The target is phosphohistidine phosphatase from Alteromonadaceae.

Target sequence: MYIFVMRHGEAAPSLQNDQQRPLNESGVAQAQQCGHWLESFSKRSKKPVSHAMVSPYLRTQQTFEHVSKITNIANVNENSDIVPNGNCQVMHYFIDQFAVKNNDLTGLLLVSHMPFVSYFIDEMCDIHTSKIFSTGTIVCLDYNVDESKGYIYDSFTPD

Starting nanobody, numbered sequentially along the chain: QVKLEESGGGLVQAGGSLRLSCAASERASRILVMAWFRQAPGAEREFVAVIAWSTGTTYYADSVKGRFTISRDNAKVTVYLQMNNLKREDTAVYFCAVLLPGPRRSRGERNLYWGQGTQVTVSS

Modelled complex:
């Protein structure tokens, strides 16, 4: 199955409440580019992004909002385990259980933050890239649920 | 080694309720997730419910959604499974499981530890 690991779009500077920092205009444009890339990927692979898990932070919620206007994602859940300091081992376990119980899962989108997204791809692939995601970057994993392991299949970085 | 003490199983009539408990002999700060699985006679062990310890995020098997609720008590280091509107097909040995931190094991293995199981029997 494909797992799309996305960092939120560019956000306004933090003044007082980091969780409520909204996307700026560049971040909205990034999310829209990501939506088009995901739609194109789904058409080429013939596998839709069927499910999404989105961090509760405003910037990740807004990123997903703009993505979902372009590529339809039928099943969406807010997920507090993919916040900036989330635990990748917890999410690895959850995704494996989620994949076993959901036969209609064809593709999963995570909308999250640095450093989580960097640690997460290394955990899922058993590698040590320490990849730095710029805002709006998507990394696509080709993930084998039976082996509980994936590899980096593709990536996209918006302008 | 972590110890898991399961309790609350028994015999119940269809439509009835039971509450399972599982206390872990581990510090709450080391627990990543706790989960319930079940195994009916002649069947493979199947997932029932899971809770992320720090956040309280939950997931359920489709067969138990809306009838079962997983919850935790952080101070008692205990996970619960409230089972309502029980059906005959819910008859199984229910196993508590805990995921602890540790290096990734190959081929999907985890630092997952199991209780001994508690029998739930739903009669007509």

All structures and outcomes here are computed predictions, with no experimental check.

## Position 50: leucine

Problem: The binder's Val50, in CDR2, rests against the target's Tyr93 and Phe94. What does mutating valine 50 to leucine do to binding?

Solution: It enhances predicted binding, and this variant becomes the current lead. Leucine keeps both aromatic contacts and reaches the target's Gln97, probably filling the space along the helix better. Elsewhere, binder Arg104 gains a salt bridge to target Glu123, while binder Phe47 leaves target Lys101.

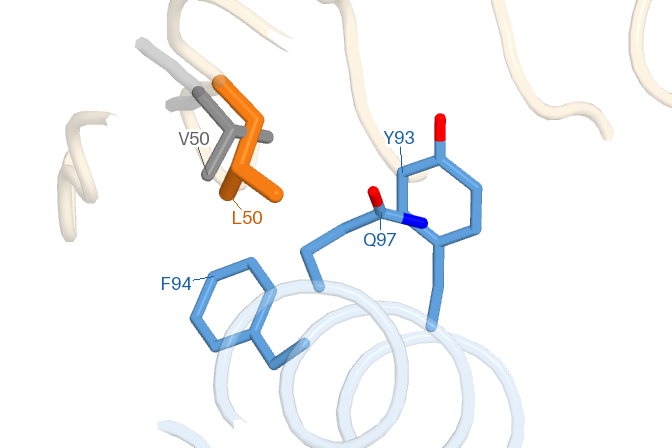
Valine 50 (gray) to leucine (orange), with the target's Tyr93, Phe94 and Gln97 in blue. Here and below, any dashes link polar atoms that lie close in one sampled model; the discussion ignores those that don't recur across predictions.

## Position 57: phenylalanine

Problem: Thr57 in CDR2 hydrogen-bonds to the target's Asp81. How is binding affected by mutating threonine 57 to phenylalanine?

Solution: Very negatively, in the model. The ring meets the target's Phe94 but cannot hydrogen-bond to Asp81, and binder Thr55 loses contact with target Ser80. Disturbing this polar patch may outweigh the added packing.

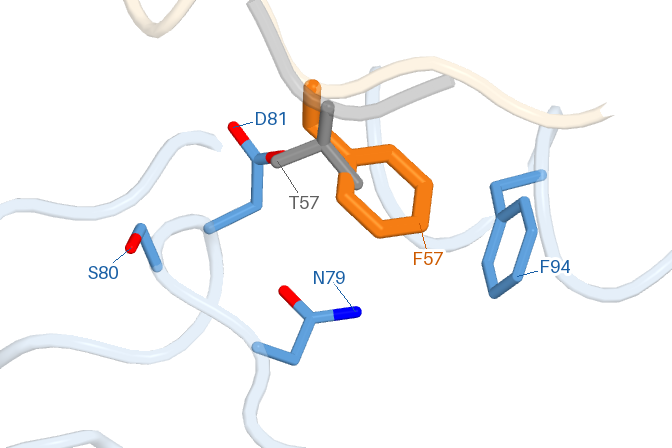
Threonine 57 to phenylalanine, near the target's Ser80, Asp81 and Phe94.

## Position 50: phenylalanine

Problem: The current lead's Leu50 touches the target's Tyr93, Phe94 and Gln97. How would mutating leucine 50 to phenylalanine change the interaction?

Solution: It is predicted to weaken it greatly. Both this residue and binder Phe47 lose contact with Gln97, suggesting that a rigid ring fits less well than leucine.

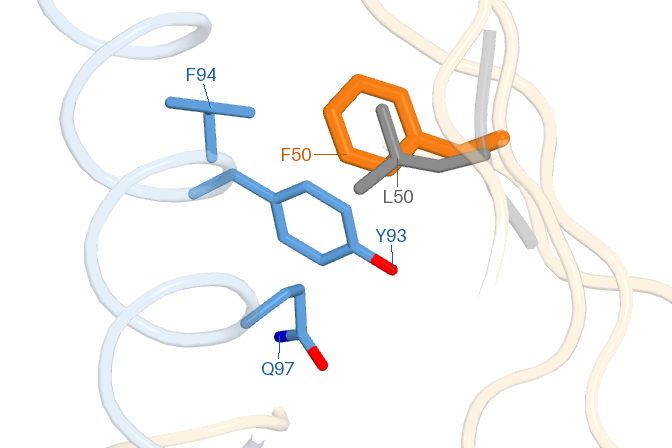
Leucine 50 to phenylalanine, beside the target's Tyr93, Phe94 and Gln97.

## Position 52: tyrosine

Problem: Ala52 in CDR2 only grazes the target's Asp81 and Val90. Should I expect mutating alanine 52 to tyrosine to boost binding?

Solution: No, expect a steep decline. The variant has no reliable modelled placement, so contacts cannot explain the result. There may be too little room for a ring.

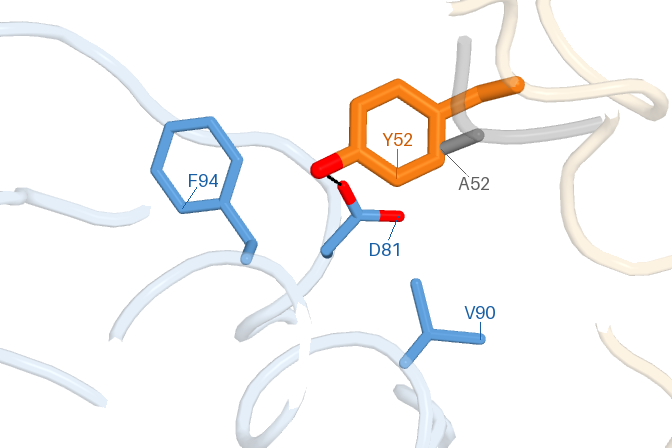
Alanine 52 to tyrosine, with the target's Asp81, Val90 and Phe94.

## Position 33: phenylalanine

Problem: Val33 in CDR1 sits against the target's Val90 and Tyr93. True or false: mutating valine 33 to phenylalanine makes the nanobody a weaker binder.

Solution: True, it is predicted to become much weaker. No trustworthy bound arrangement emerges, perhaps because the ring overfills a space suited to valine.

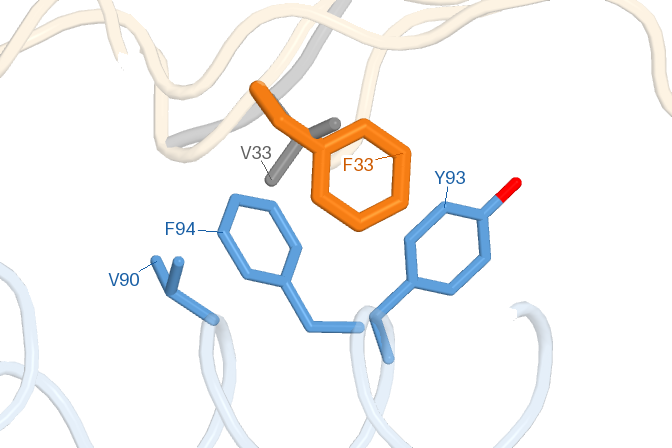
Valine 33 to phenylalanine, overlaid on the earlier design's pose beside the target's Val90, Tyr93 and Phe94.

## Position 112: phenylalanine

Problem: Leu112 in CDR3 leans on the target's Tyr93. Is the leucine 112 to phenylalanine variant likely to gain or lose affinity?

Solution: It is expected to lose a great deal. Its contacts are uncertain, but the broader side chain might crowd the other binder residues around Tyr93.

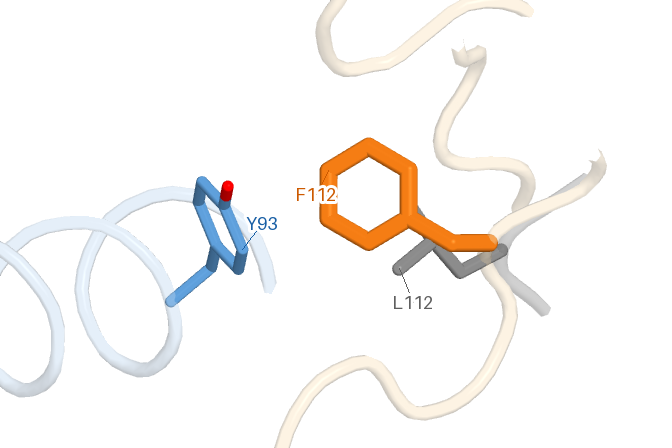
Leucine 112 to phenylalanine, next to the target's Tyr93.

## Position 59: phenylalanine

Problem: Tyr59 in CDR2 contacts the target's Gln97 and Phe98. What does mutating tyrosine 59 to phenylalanine do to binding?

Solution: It impairs predicted binding. The ring keeps both contacts and adds the target's Phe94 and Lys101, so packing does not explain the loss. Since only a hydroxyl is removed, this site may prefer some polarity.

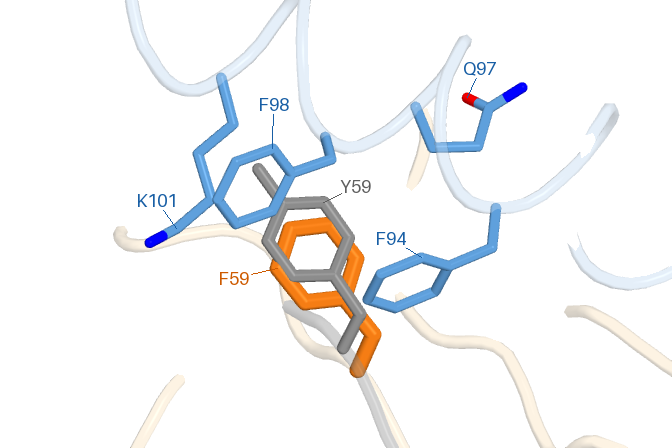
Tyrosine 59 to phenylalanine, among the target's Phe94, Gln97, Phe98 and Lys101.

## Position 32: aspartate

Problem: Leu32 in CDR1 lies against the target's Val90. How is binding affected by mutating leucine 32 to aspartate?

Solution: Negatively, by a wide computed margin. The model cannot place the variant with confidence. A short, charged side chain is probably a poor partner for nonpolar Val90.

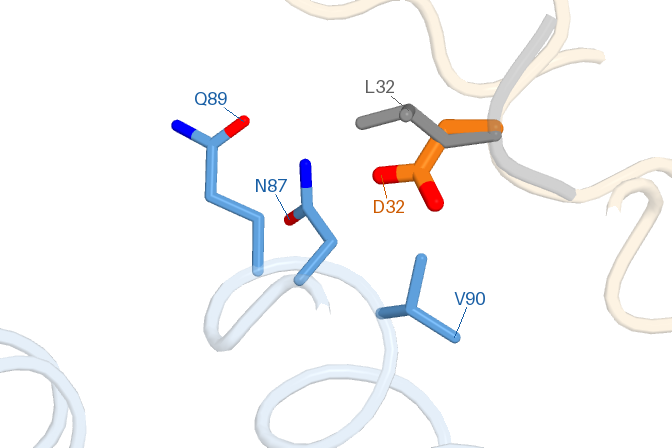
Leucine 32 to aspartate, overlaid on the earlier design's pose near the target's Asn87, Gln89 and Val90.

## Position 57: asparagine

Problem: The current lead retains Thr57 and its hydrogen bond to the target's Asp81. How would mutating threonine 57 to asparagine change the interaction?

Solution: Little change is predicted, and threonine stays. Asparagine hydrogen-bonds to both Ser80 and Asp81 of the target. That gain may be offset as binder Thr55 loses its Ser80 contact and binder Arg104 its salt bridge to target Glu123.

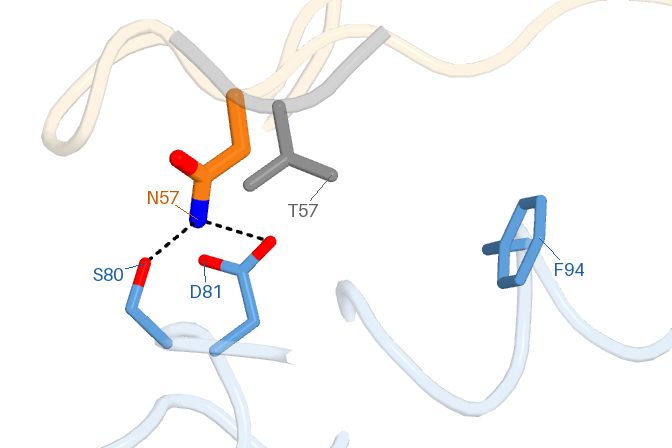
Threonine 57 to asparagine, with the target's Ser80, Asp81 and Phe94.

## Position 33: isoleucine

Problem: The binder's Val33 touches the target's Val90 and Tyr93. Should I expect mutating valine 33 to isoleucine to boost binding?

Solution: No, expect a decline. Isoleucine keeps the same partners, and binder Phe37 now reaches Tyr93, so the contacts offer no clear cause. Together with the phenylalanine result, this suggests a tight size limit.

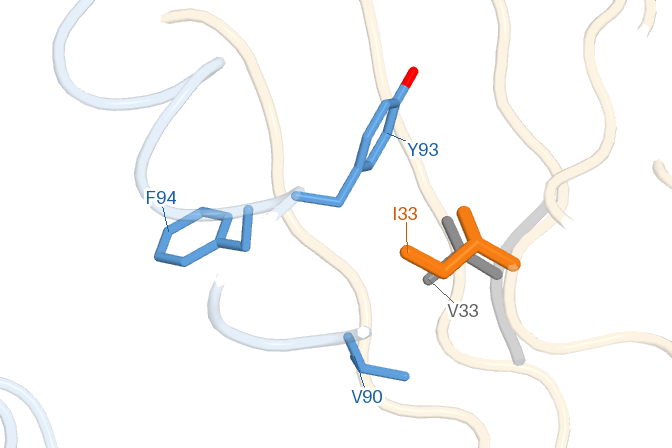
Valine 33 to isoleucine, beside the target's Val90, Tyr93 and Phe94.

## Position 59: histidine

Problem: The binder's Tyr59 rests on the target's Gln97 and Phe98. True or false: mutating tyrosine 59 to histidine makes the nanobody a weaker binder.

Solution: False, it is predicted to become stronger, and His59 joins Leu50 in the current lead. Histidine keeps both contacts, adds the target's Phe94 and hydrogen-bonds to the backbone of Gln97. Phenylalanine also reaches Phe94 yet fares worse, so the hydrogen bond is the likelier source of the gain.

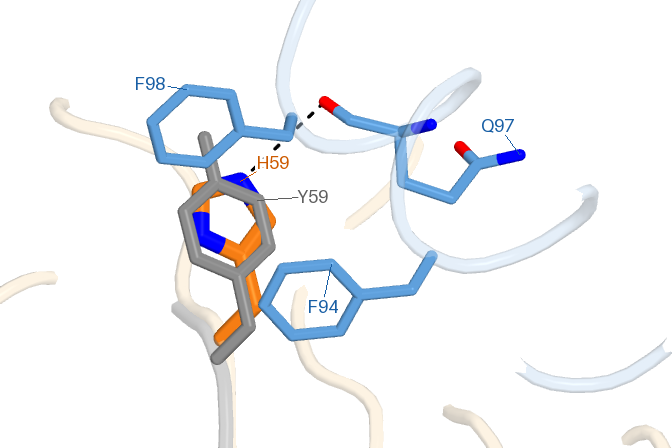
Tyrosine 59 to histidine, with the target's Phe94, Gln97 and Phe98.

## Position 32: threonine

Problem: In the current lead, Leu32 contacts the target's Gln89 and Val90. Is the leucine 32 to threonine variant likely to gain or lose affinity?

Solution: A large loss is predicted, with no dependable binding geometry. Threonine is uncharged but, like aspartate, may be too short and polar to cover this patch.

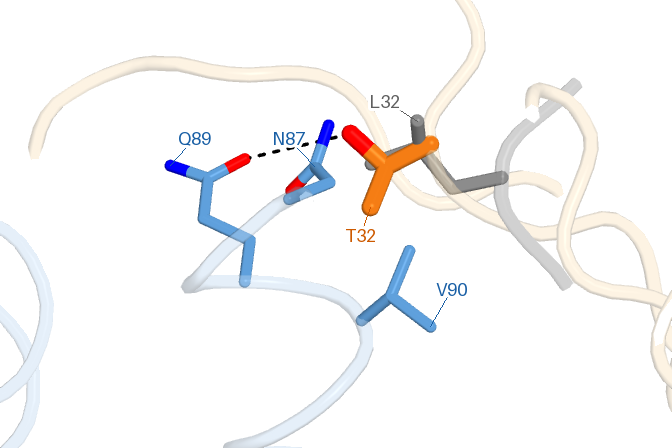
Leucine 32 to threonine, near the target's Asn87, Gln89 and Val90.

## Position 57: aspartate

Problem: The binder's Thr57 now touches the target's Phe94 while hydrogen-bonding to its Asp81. What does mutating threonine 57 to aspartate do to binding?

Solution: It severely impairs predicted binding, leaving the binder's placement uncertain. Similarly sized asparagine is tolerated, which points to charge: aspartate probably repels Asp81 and cannot donate a hydrogen bond to it.

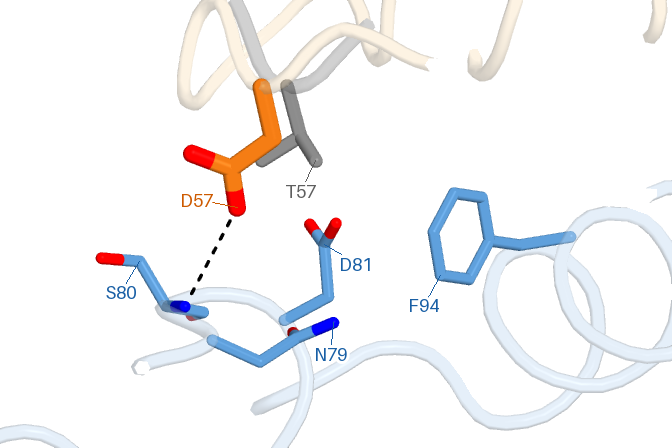
Threonine 57 to aspartate, near the target's Ser80, Asp81 and Phe94.

## Position 32: methionine

Problem: The binder's Leu32 nestles against the target's Gln89 and Val90. How is binding affected by mutating leucine 32 to methionine?

Solution: Negatively, the model predicts, though less so than with the polar replacements. Methionine touches the same residues, leaving the cause unclear. Its flexible chain may fit less snugly than branched leucine.

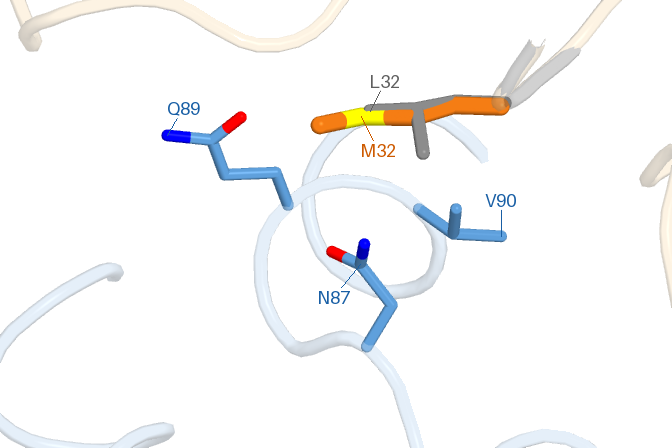
Leucine 32 to methionine, with the target's Asn87, Gln89 and Val90.

## Position 110: histidine

Problem: Arg110 in CDR3 lies against the target's Tyr93, forms a salt bridge with its Asp96 and hydrogen-bonds to its Ser148. How would mutating arginine 110 to histidine change the interaction?

Solution: It is predicted to strengthen it, and the mutation is kept. Histidine gives up the salt bridge and the Ser148 bond, but hydrogen-bonds to Asp96 and touches both His92 and Tyr93 of the target. Binder Arg104 also gains contact with His92. The compact ring's packing may more than repay the lost interactions.

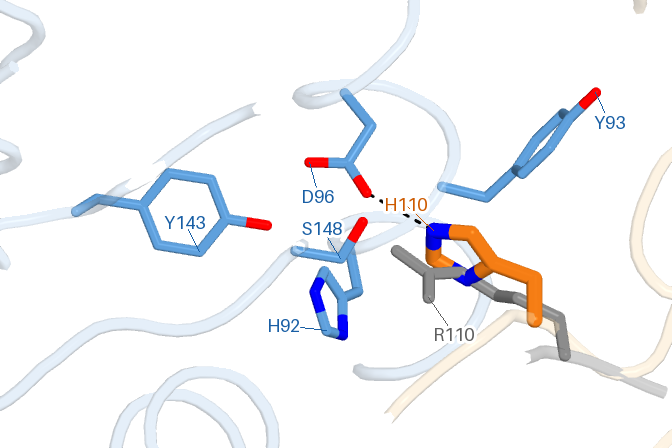
Arginine 110 to histidine, among the target's His92, Tyr93, Asp96 and Ser148.

## What this target wants

The best design combines valine 50 to leucine, tyrosine 59 to histidine and arginine 110 to histidine. It is predicted to bind far better than the starting nanobody, with a confidently modelled interface.

Final sequence: QVKLEESGGGLVQAGGSLRLSCAASERASRILVMAWFRQAPGAEREFVALIAWSTGTTHYADSVKGRFTISRDNAKVTVYLQMNNLKREDTAVYFCAVLLPGPRRSRGEHNLYWGQGTQVTVSS

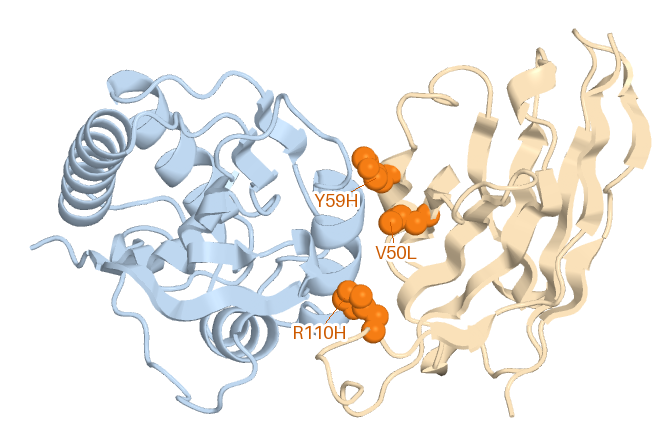
The final complex, with the target pale blue, the binder pale orange and the mutated side chains as orange spheres.

The predictions favor covering the target's helical surface around Val90, Tyr93 and Phe94 with closely sized aliphatic side chains: leucine at binder positions 32, 50 and 112, and valine at 33, with a small alanine nearby at 52. At binder positions 59 and 110 they favor histidine, which combines ring packing with hydrogen bonds to the target's Gln97 backbone and Asp96, respectively. Position 57 suits a neutral hydrogen-bond donor, threonine or asparagine, facing the target's Asp81. The binder's Phe47, Thr55, Leu99, Gly102 and Arg104 also make contacts, though no variant tests them.

The predictions argue against bulky aromatics at binder positions 33, 50, 52, 57 and 112, short polar residues at 32, a negative charge opposite Asp81 and a wholly nonpolar ring at 59. Even conservative swaps at 32 and 33 lower predicted binding, so shape appears to matter alongside hydrophobicity.